Reading a Two-Helix Binder Against a Bacillales NUDIX Protein, One Mutation at a Time

The target is a NUDIX domain-containing protein from Bacillales, a member of a family best known for hydrolases that act on nucleoside diphosphate compounds. Its sequence is: MNKTIYVDWGGHNIKLTWLPSFFITDSQKVTSVHGYCFHEGKILLSYIKDRGYNFPGGHVEKGETPEQAFIREALEEGYVTGEICYLGAIEVSHEENPHFDPDGKYPVIGYQAFYRMDVTECRPFLREYEASTRIWVEPKEIPYVMDDHELALSVLKEALKKTDPLKSATVAKKSF

The binder is a 77-residue miniprotein that presents two helices to the target. It begins as: NDLEEFLEVLEEDLEELKKIKEKYEEVLEEAKKKGIGNLSKEDKDKVIFYSQKLKLQVKIIIQDTEEFIKMIEYKKQ

Here is the predicted structure of the unmutated complex.
Amino acid sequence: MNKTIYVDWGGHNIKLTWLPSFFITDSQKVTSVHGYCFHEGKILLSYIKDRGYNFPGGHVEKGETPEQAFIREALEEGYVTGEICYLGAIEVSHEENPHFDPDGKYPVIGYQAFYRMDVTECRPFLREYEASTRIWVEPKEIPYVMDDHELALSVLKEALKKTDPLKSATVAKKSF
Amino acid sequence: NDLEEFLEVLEEDLEELKKIKEKYEEVLEEAKKKGIGNLSKEDKDKVIFYSQKLKLQVKIIIQDTEEFIKMIEYKKQ
């Protein structure tokens, strides 16, 4: 059974469901993209004023696929590029939100798509966009940095399952 | 500008450190009253949790400072 929670976003009761590996048939319902950029066993967080440290992510822009949006956000917010894979989606349901605006920018049911990036290039952090700095944390450190909803741990668990076999060989080599 | 943005990041990092320190002091004071040999598993887990939060916050401050130094060094070229 997929995990479901309710969150209060601006006084609105929003239903969130984590759907690992869920195939989104209508990409226009993907409202935002987010992901875990791995480099040398650590995960990228970017600092944005008034939002704090968070994973790279943002809205899908007109003319972009979700994958293109995540690649762009990782470059803009983290100055990283690499190979991505899809993890799944958080379904965002307003079906039980009495204040939902059907003429607003969000669909009644939308998706936040999640990716893993295995970083191949880490560029100088030039601060050309919204993020003021970046940090690299171990996966186990995430719960101590971010006070996020409980689905976030489920998404992180899925990201960790995608570990590259070459990284596993490297870890075994270092163990002595 | 870059200096103003870094000072804002540092201020947020230090404010978070202050919050963590205050909570850590509360947890350590309660543990001290009970004595280390009398701590429950829940008590020990709480001490470890805030110890880890403090350690990580220091690591964040170090990394943010290092990124700023790298940016200054990059622009000097």
């Amino acid at each position: 059974m997929n995990k479901t929670i309710y969150v209060d976003w601006g006084g609105h009761n929003i239903k969130l469901t984590w759907l690992p590996s869920f195939f989104i048939t209508d990409s226009q319902k993907v409202t935002s993209v987010h992901g875990y950029c791995f480099h040398e066993g650590k995960i990228l967080l970017s600092y944005i004023k008034d939002r704090g440290y968070n994973f790279p992510g943002g809205h899908v822009e007109k003319g972009e696929t979700p994958e293109q949006a995540f690649i762009r956000e990782a470059l803009e917010e983290g100055y990283v590029t690499g190979e991505i894979c899809y993890l799944g989606a958080i379904e965002v349901s307003h079906e039980e939100n009495p204040h939902f605006d059907p003429d607003g920018k969000y669909p009644v049911i939308g998706y936040q798509a999640f990716y893993r990036m295995d970083v191949t290039e880490c560029r100088p952090f030039l601060r050309e966009y919204e993020a003021s700095t970046r940090i690299w944390v171990e996966p186990k450190e995430i719960p101590y940095v971010m006070d996020d909803h409980e689905l976030a741990l489920s998404v992180l668990k899925e990201a960790l399952k995608k570990t590259d076999p070459l990284k596993s060989a490297t870890v075994a080599k270092k163990s002595f | 500008n870059d200096l103003e943005e870094f000072l804002e990041v540092l201020e947020e990092d230090l404010e978070e450190l202050k919050k963590i320190k205050e909570k850590y002091e509360e947890v350590l004071e309660e543990a001290k009253k009970k004595g280390i040999g009398n701590l429950s598993k829940e008590d020990k887990d709480k001490v470890i949790f805030y110890s880890q939060k403090l350690k990580l916050q220091v690591k964040i401050i170090i990394q943010d400072t290092e990124e700023f130094i790298k940016m200054i060094e990059y622009k000097k070229q």

All of this is in silico: the structures are modelled, and the binding outcomes are predictions from a model's scoring of the interface, not measurements.

In the starting model, helix 2 does most of the work. Near its beginning, Phe49, Gln52 and Lys53 rest on the target's Tyr144, and Leu56 sits among Glu141, Tyr144 and Val145. Midway, Ile60 presses on Tyr53, Ile135 and Val145, while Gln63 hydrogen-bonds to the backbone of Trp136. Further along, Glu67 forms a salt bridge with Arg134, and Tyr74 covers Pro124 and Leu126. Helix 1 adds a more polar edge: Glu8 pairs with Lys49, Val9 touches Tyr47 and Thr133, Glu12 leans on Tyr47, and Asp13 hydrogen-bonds to Tyr53. Each step below is compared with the baseline, the best design so far.

The first step is E12I, on helix 1, where Glu12 lies against the target's Tyr47. The predicted binding outcome for E12I, with the baseline as the point of comparison, is a wash, so the baseline stays as it is. Ile12 still packs against Tyr47. Nearby, Glu8 loses its salt bridge with Lys49 and Asp13 its hydrogen bond to Tyr53, while Glu5 gains contact with Arg127. Perhaps the aromatic ring accepts a greasy neighbor as readily as the acid's carbon chain.

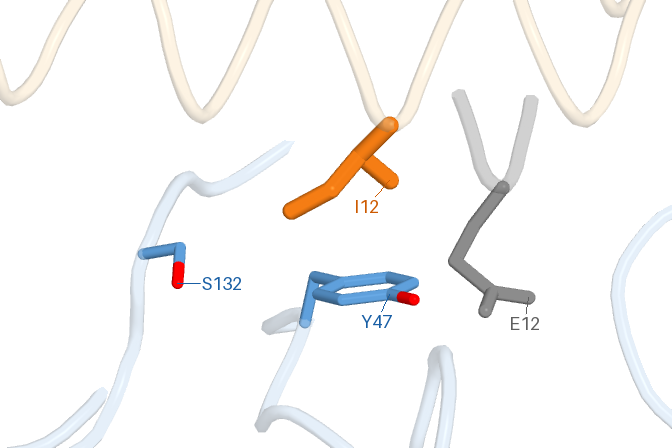
E12I beside the target's Tyr47 and Ser132, with the old side chain in gray, the new one in orange and the target's residues in blue. Dashes in these pictures mark polar contacts in a single prediction; the text counts only contacts that most of the models share.

The next step joins two helix 2 mutations, K53R/E67R. Lys53 rests on Tyr144, and Glu67 holds Arg134 through a salt bridge. The modelled grip of the K53R/E67R variant on the target loosens, and the baseline is kept. Arg53 has only slight contact with Tyr144. Arg67 packs on Phe125 and hydrogen-bonds to its backbone and to Thr133, but it also sits close to Arg127. A likely reason is charge: a positive side chain replaces the acid in an arginine-rich area. The two mutations are not separated, though.

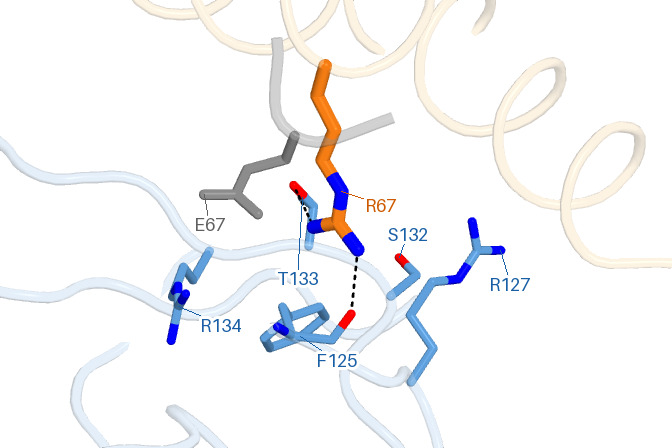
E67R among the target's Phe125, Arg127, Ser132, Thr133 and Arg134.

D13Q comes next, replacing the helix 1 acid that hydrogen-bonds to the target's Tyr53. By prediction, D13Q seems to help binding, and it joins the baseline. The contacts do not explain why. Gln13 merely grazes Tyr47 and Tyr53, Val9 loses its packing on Thr133, and Asp64 loses a hydrogen bond to the same threonine. The one visible addition is a hydrogen bond from the binder's Glu12 to Tyr47.

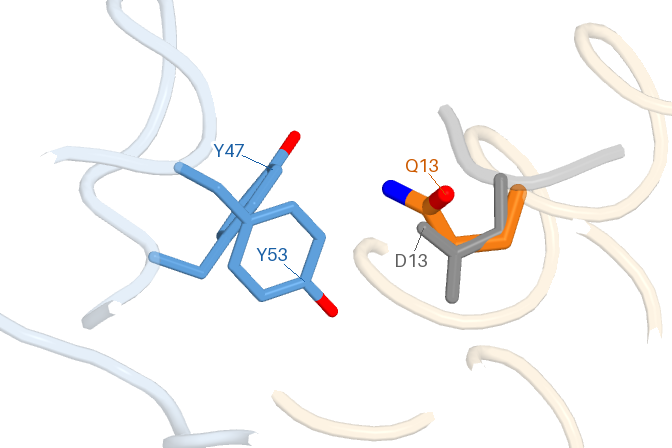
D13Q near the target's Tyr47 and Tyr53.

E12D returns to position 12, where Glu12 now hydrogen-bonds to the target's Tyr47. E12D, when placed in the baseline, is predicted to leave binding to the target where it was, and it is not carried forward. Asp12 makes the same hydrogen bond. The shorter side chain keeps both the acid and the contact, which probably explains why so little changes.

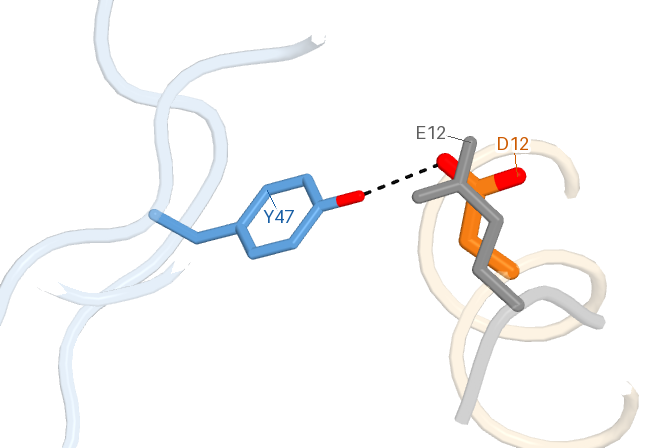
E12D facing the target's Tyr47.

Q52M/E67D changes two places on helix 2. Gln52 lies on Tyr144, and Glu67 packs on and pairs with Arg134. The predicted binding outcome for Q52M/E67D, with the baseline as the point of comparison, is a gain, and both mutations are carried forward. Met52 stays on Tyr144. Asp67 keeps the salt bridge with Arg134 and now also packs on Phe125. Elsewhere, Gln13 gains a hydrogen bond to Thr133 and Lys55 a salt bridge with Glu141, while Glu12 loses its bond to Tyr47. The shorter acid may suit this spot, but the step cannot say which mutation matters more.

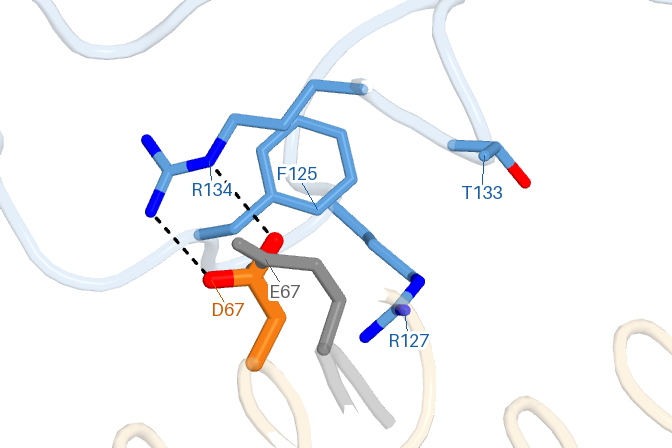
E67D with the target's Phe125, Arg127, Thr133 and Arg134.

Q63K/D64N alters neighbors in the middle of helix 2. Gln63 packs on Ile135 and hydrogen-bonds to the backbone of Trp136, while Asp64 rests on Thr133. The computed grip of the Q63K/D64N variant on the target neither tightens nor loosens, so the baseline is unchanged. Lys63 gives up both of glutamine's contacts for a light brush with Arg134 and Trp136. Asn64 gains hydrogen bonds to Arg127, one through its side chain and one through its backbone. These losses and gains may offset each other.

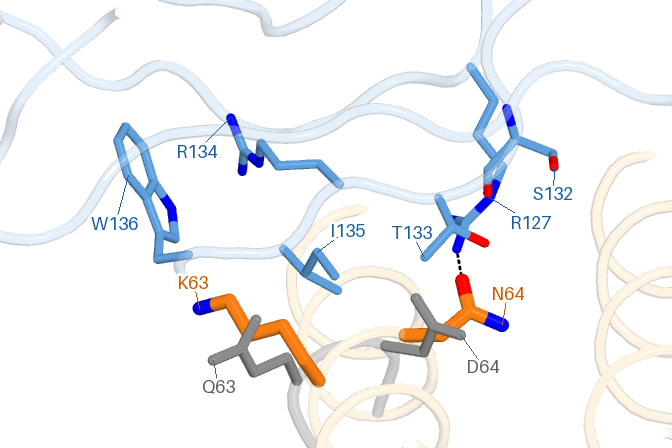
Q63K and D64N by the target's Arg127, Ser132, Thr133, Arg134, Ile135 and Trp136.

E5R reverses the charge near the start of helix 1, where Glu5 has only a fleeting contact with the target's Arg127. By prediction, E5R seems not to matter for binding, and the baseline keeps Glu5. Arg5 reaches lightly toward Arg127, Tyr129, Ala131 and Ser132 without settling on any of them, and Asp64 gains a salt bridge with Arg127. Contacts this weak on either side of the swap probably carry little weight.

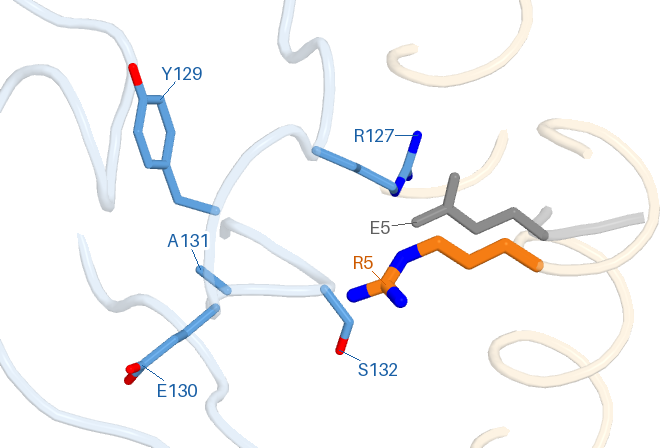
E5R close to the target's Arg127, Tyr129, Glu130, Ala131 and Ser132.

D67M tests position 67 alone. Asp67 packs on Phe125 and forms the salt bridge with Arg134. D67M, when placed in the baseline, is predicted to shift binding to the target unfavorably, so Asp67 stays. Met67 touches Phe125, Thr133 and Arg134, which is broader packing than before, but the salt bridge is gone. Gln13 and Lys55 also lose their polar contacts with Thr133 and Glu141. The likely reason is that methionine has no charge to offer Arg134.

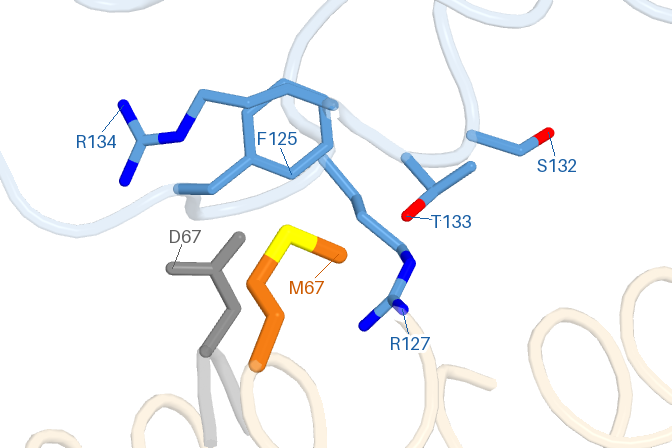
D67M amid the target's Phe125, Arg127, Ser132, Thr133 and Arg134.

D64S also stands alone. Asp64, on helix 2, packs against the target's Thr133. The predicted binding outcome for D64S, with the baseline as the point of comparison, is a gain, and Ser64 enters the baseline. The new side chain is smaller and uncharged, and it has only marginal contact with Thr133. No new contact accounts for the improvement, so its cause remains open.

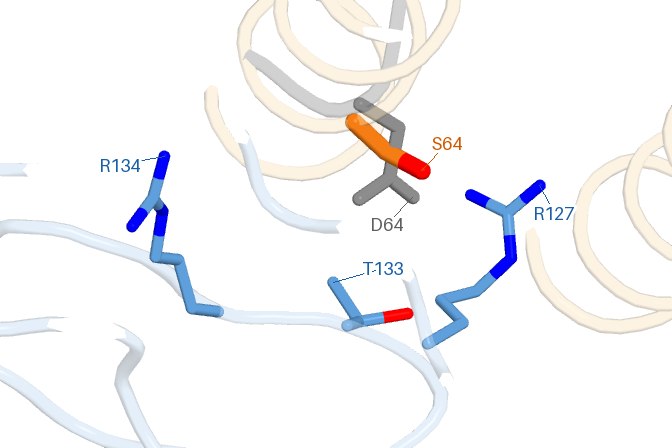
D64S near the target's Arg127, Thr133 and Arg134.

E12M/M71I touches both helices. Glu12 is now just within reach of Lys49, and Met71, late in helix 2, packs on Leu126. The modelled grip of the E12M/M71I variant on the target loosens, and neither mutation is kept. Met12 finds Tyr47, but Ile71 packs on Phe125 instead of Leu126, and Asp67 loses its own contact with Phe125. Isoleucine's shorter side chain may fill this spot less well, though the pairing leaves the blame undivided.

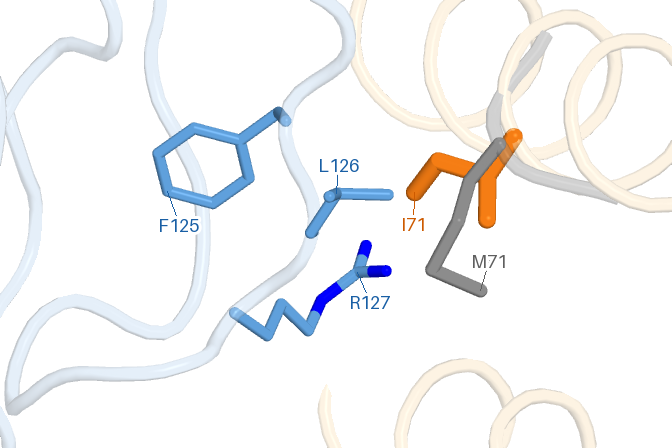
M71I against the target's Phe125, Leu126 and Arg127.

D67E/M71L revisits two helix 2 positions. Asp67 holds Phe125 and Arg134, and Met71 covers Leu126. By prediction, D67E/M71L seems to hurt binding, so the baseline stands. Glu67 keeps the salt bridge with Arg134 but loses Phe125, and Leu71 makes only faint contact with Phe125, Leu126 and Arg127. The weaker packing on this loop is a plausible reason, shared between the two mutations.

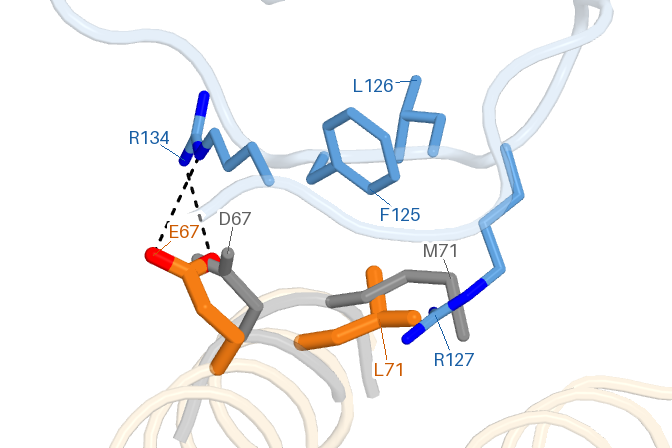
D67E and M71L beside the target's Phe125, Leu126, Arg127 and Arg134.

V9L enlarges a helix 1 side chain that lightly meets the target's Ser132 and Thr133. V9L, when placed in the baseline, is predicted to leave binding to the target where it was, and Val9 remains. Leu9 packs more firmly on both residues, and Ser64 gains a hydrogen bond to Thr133, but Gln13 loses its own bond there. The extra packing may simply be balanced by that rearrangement.

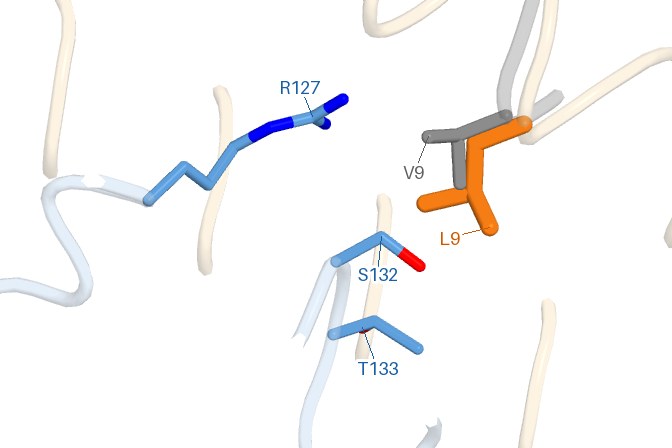
V9L at the target's Arg127, Ser132 and Thr133.

Y24F/M52Q pairs a helix 1 residue that has no lasting contact with the target, Tyr24, with Met52, which lies on Tyr144. The predicted binding outcome for Y24F/M52Q, with the baseline as the point of comparison, is a wash, and the baseline is retained. Phe24 still meets nothing on the target, and Gln52 packs on Tyr144 as methionine did, although Lys55 loses its salt bridge with Glu141. Either side chain at position 52 seems able to cover the tyrosine ring.

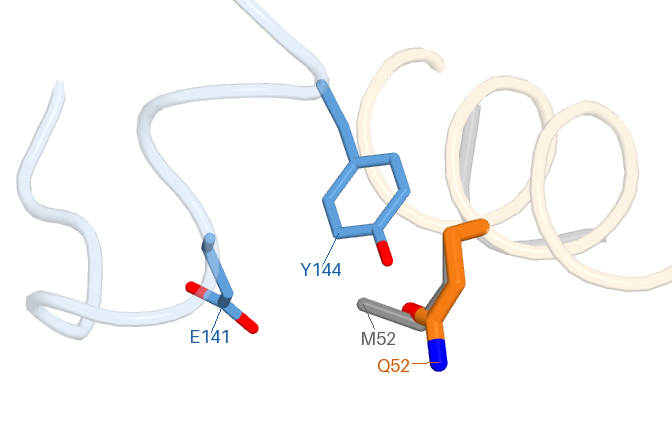
M52Q over the target's Glu141 and Tyr144.

E5D/L56M shortens the acid at position 5, which has no steady contact at this stage, and replaces Leu56, which packs on Glu141, Tyr144 and Val145. The modelled grip of the E5D/L56M variant on the target tightens, and both mutations are carried forward. Asp5 makes slight contact with Arg127. Met56 leaves Tyr144 but reaches Val137 while keeping Glu141 and Val145. Methionine's flexible chain may suit this mostly greasy patch, though the share owed to each mutation is unknown.

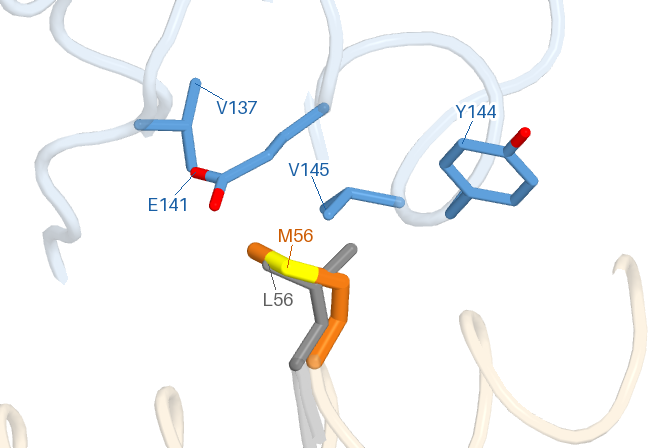
L56M among the target's Val137, Glu141, Tyr144 and Val145.

Q63I/M71R makes two helix 2 changes. Gln63 packs on Ile135 and hydrogen-bonds to the backbone of Trp136, and Met71 packs on Leu126. By prediction, Q63I/M71R seems to hurt binding, and by a large margin, so the baseline is kept. Ile63 keeps Ile135 but loses the hydrogen bond. Arg71 packs on Phe125, Leu126 and Arg127, placing like charges close together. That repulsion is a likely contributor, even though Asp5 gains a salt bridge with Arg127.

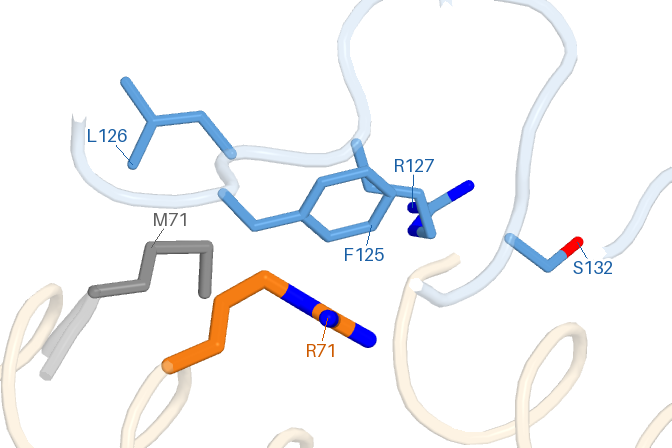
M71R by the target's Phe125, Leu126, Arg127 and Ser132.

The best design overall is therefore the last baseline, which differs from the start by E5D/D13Q/Q52M/L56M/D64S/E67D and is predicted to bind far better than it. Its sequence is: NDLEDFLEVLEEQLEELKKIKEKYEEVLEEAKKKGIGNLSKEDKDKVIFYSMKLKMQVKIIIQSTEDFIKMIEYKKQ

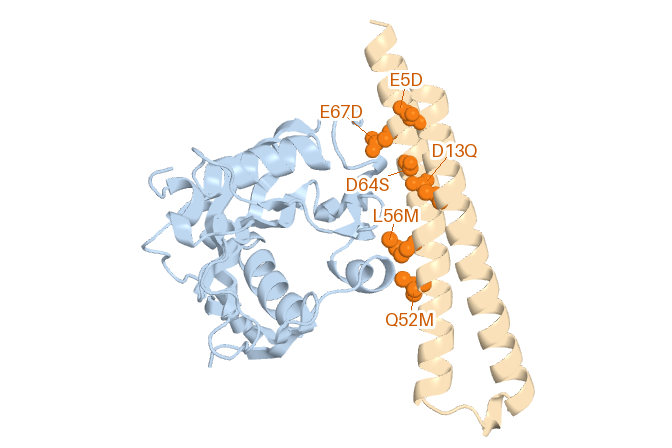
The whole final complex, with the target in pale blue, the binder in pale orange and the side chains that differ from the start shown as orange spheres.

What this target wants, as far as the predictions go, is a helix 2 that stays greasy at both ends and polar in chosen places between. At its beginning, Phe49, Met52 and Lys53 cover Tyr144. Position 52 accepts methionine or glutamine. Met56 spans Val137, Glu141 and Val145, and Lys59 pairs with Glu141. Ile60 fills the space by Tyr53 and Ile135. Phe49, Lys59, Ile60 and Tyr74 are never varied, so their importance is inferred from contacts alone.

Position 67 gives the clearest lesson. The predictions favor a short acid that pairs with Arg134 and touches Phe125. Methionine loses there on its own, while arginine and a return to glutamate lose in company with other mutations. At position 71, methionine on Leu126 outlasts isoleucine, leucine and arginine, though each was tried with a partner. Beside it, Tyr74 covers Pro124 and Leu126.

Other positions are more forgiving or harder to read. Gln63 makes a tidy hydrogen bond to the backbone of Trp136, yet lysine, tried alongside D64N, costs nothing visible. Serine at 64 and glutamine at 13 are both favored over aspartate, for reasons the contacts do not show. On helix 1, position 12 tolerates isoleucine or aspartate, and position 9 takes valine or leucine.

The main thing to avoid is positive charge at positions 67 and 71, close to Arg127. At position 5, where contact is slight, arginine makes no predicted difference. The broader caution is that more contacts do not guarantee a better prediction: several variants gain packing or hydrogen bonds and still fall behind.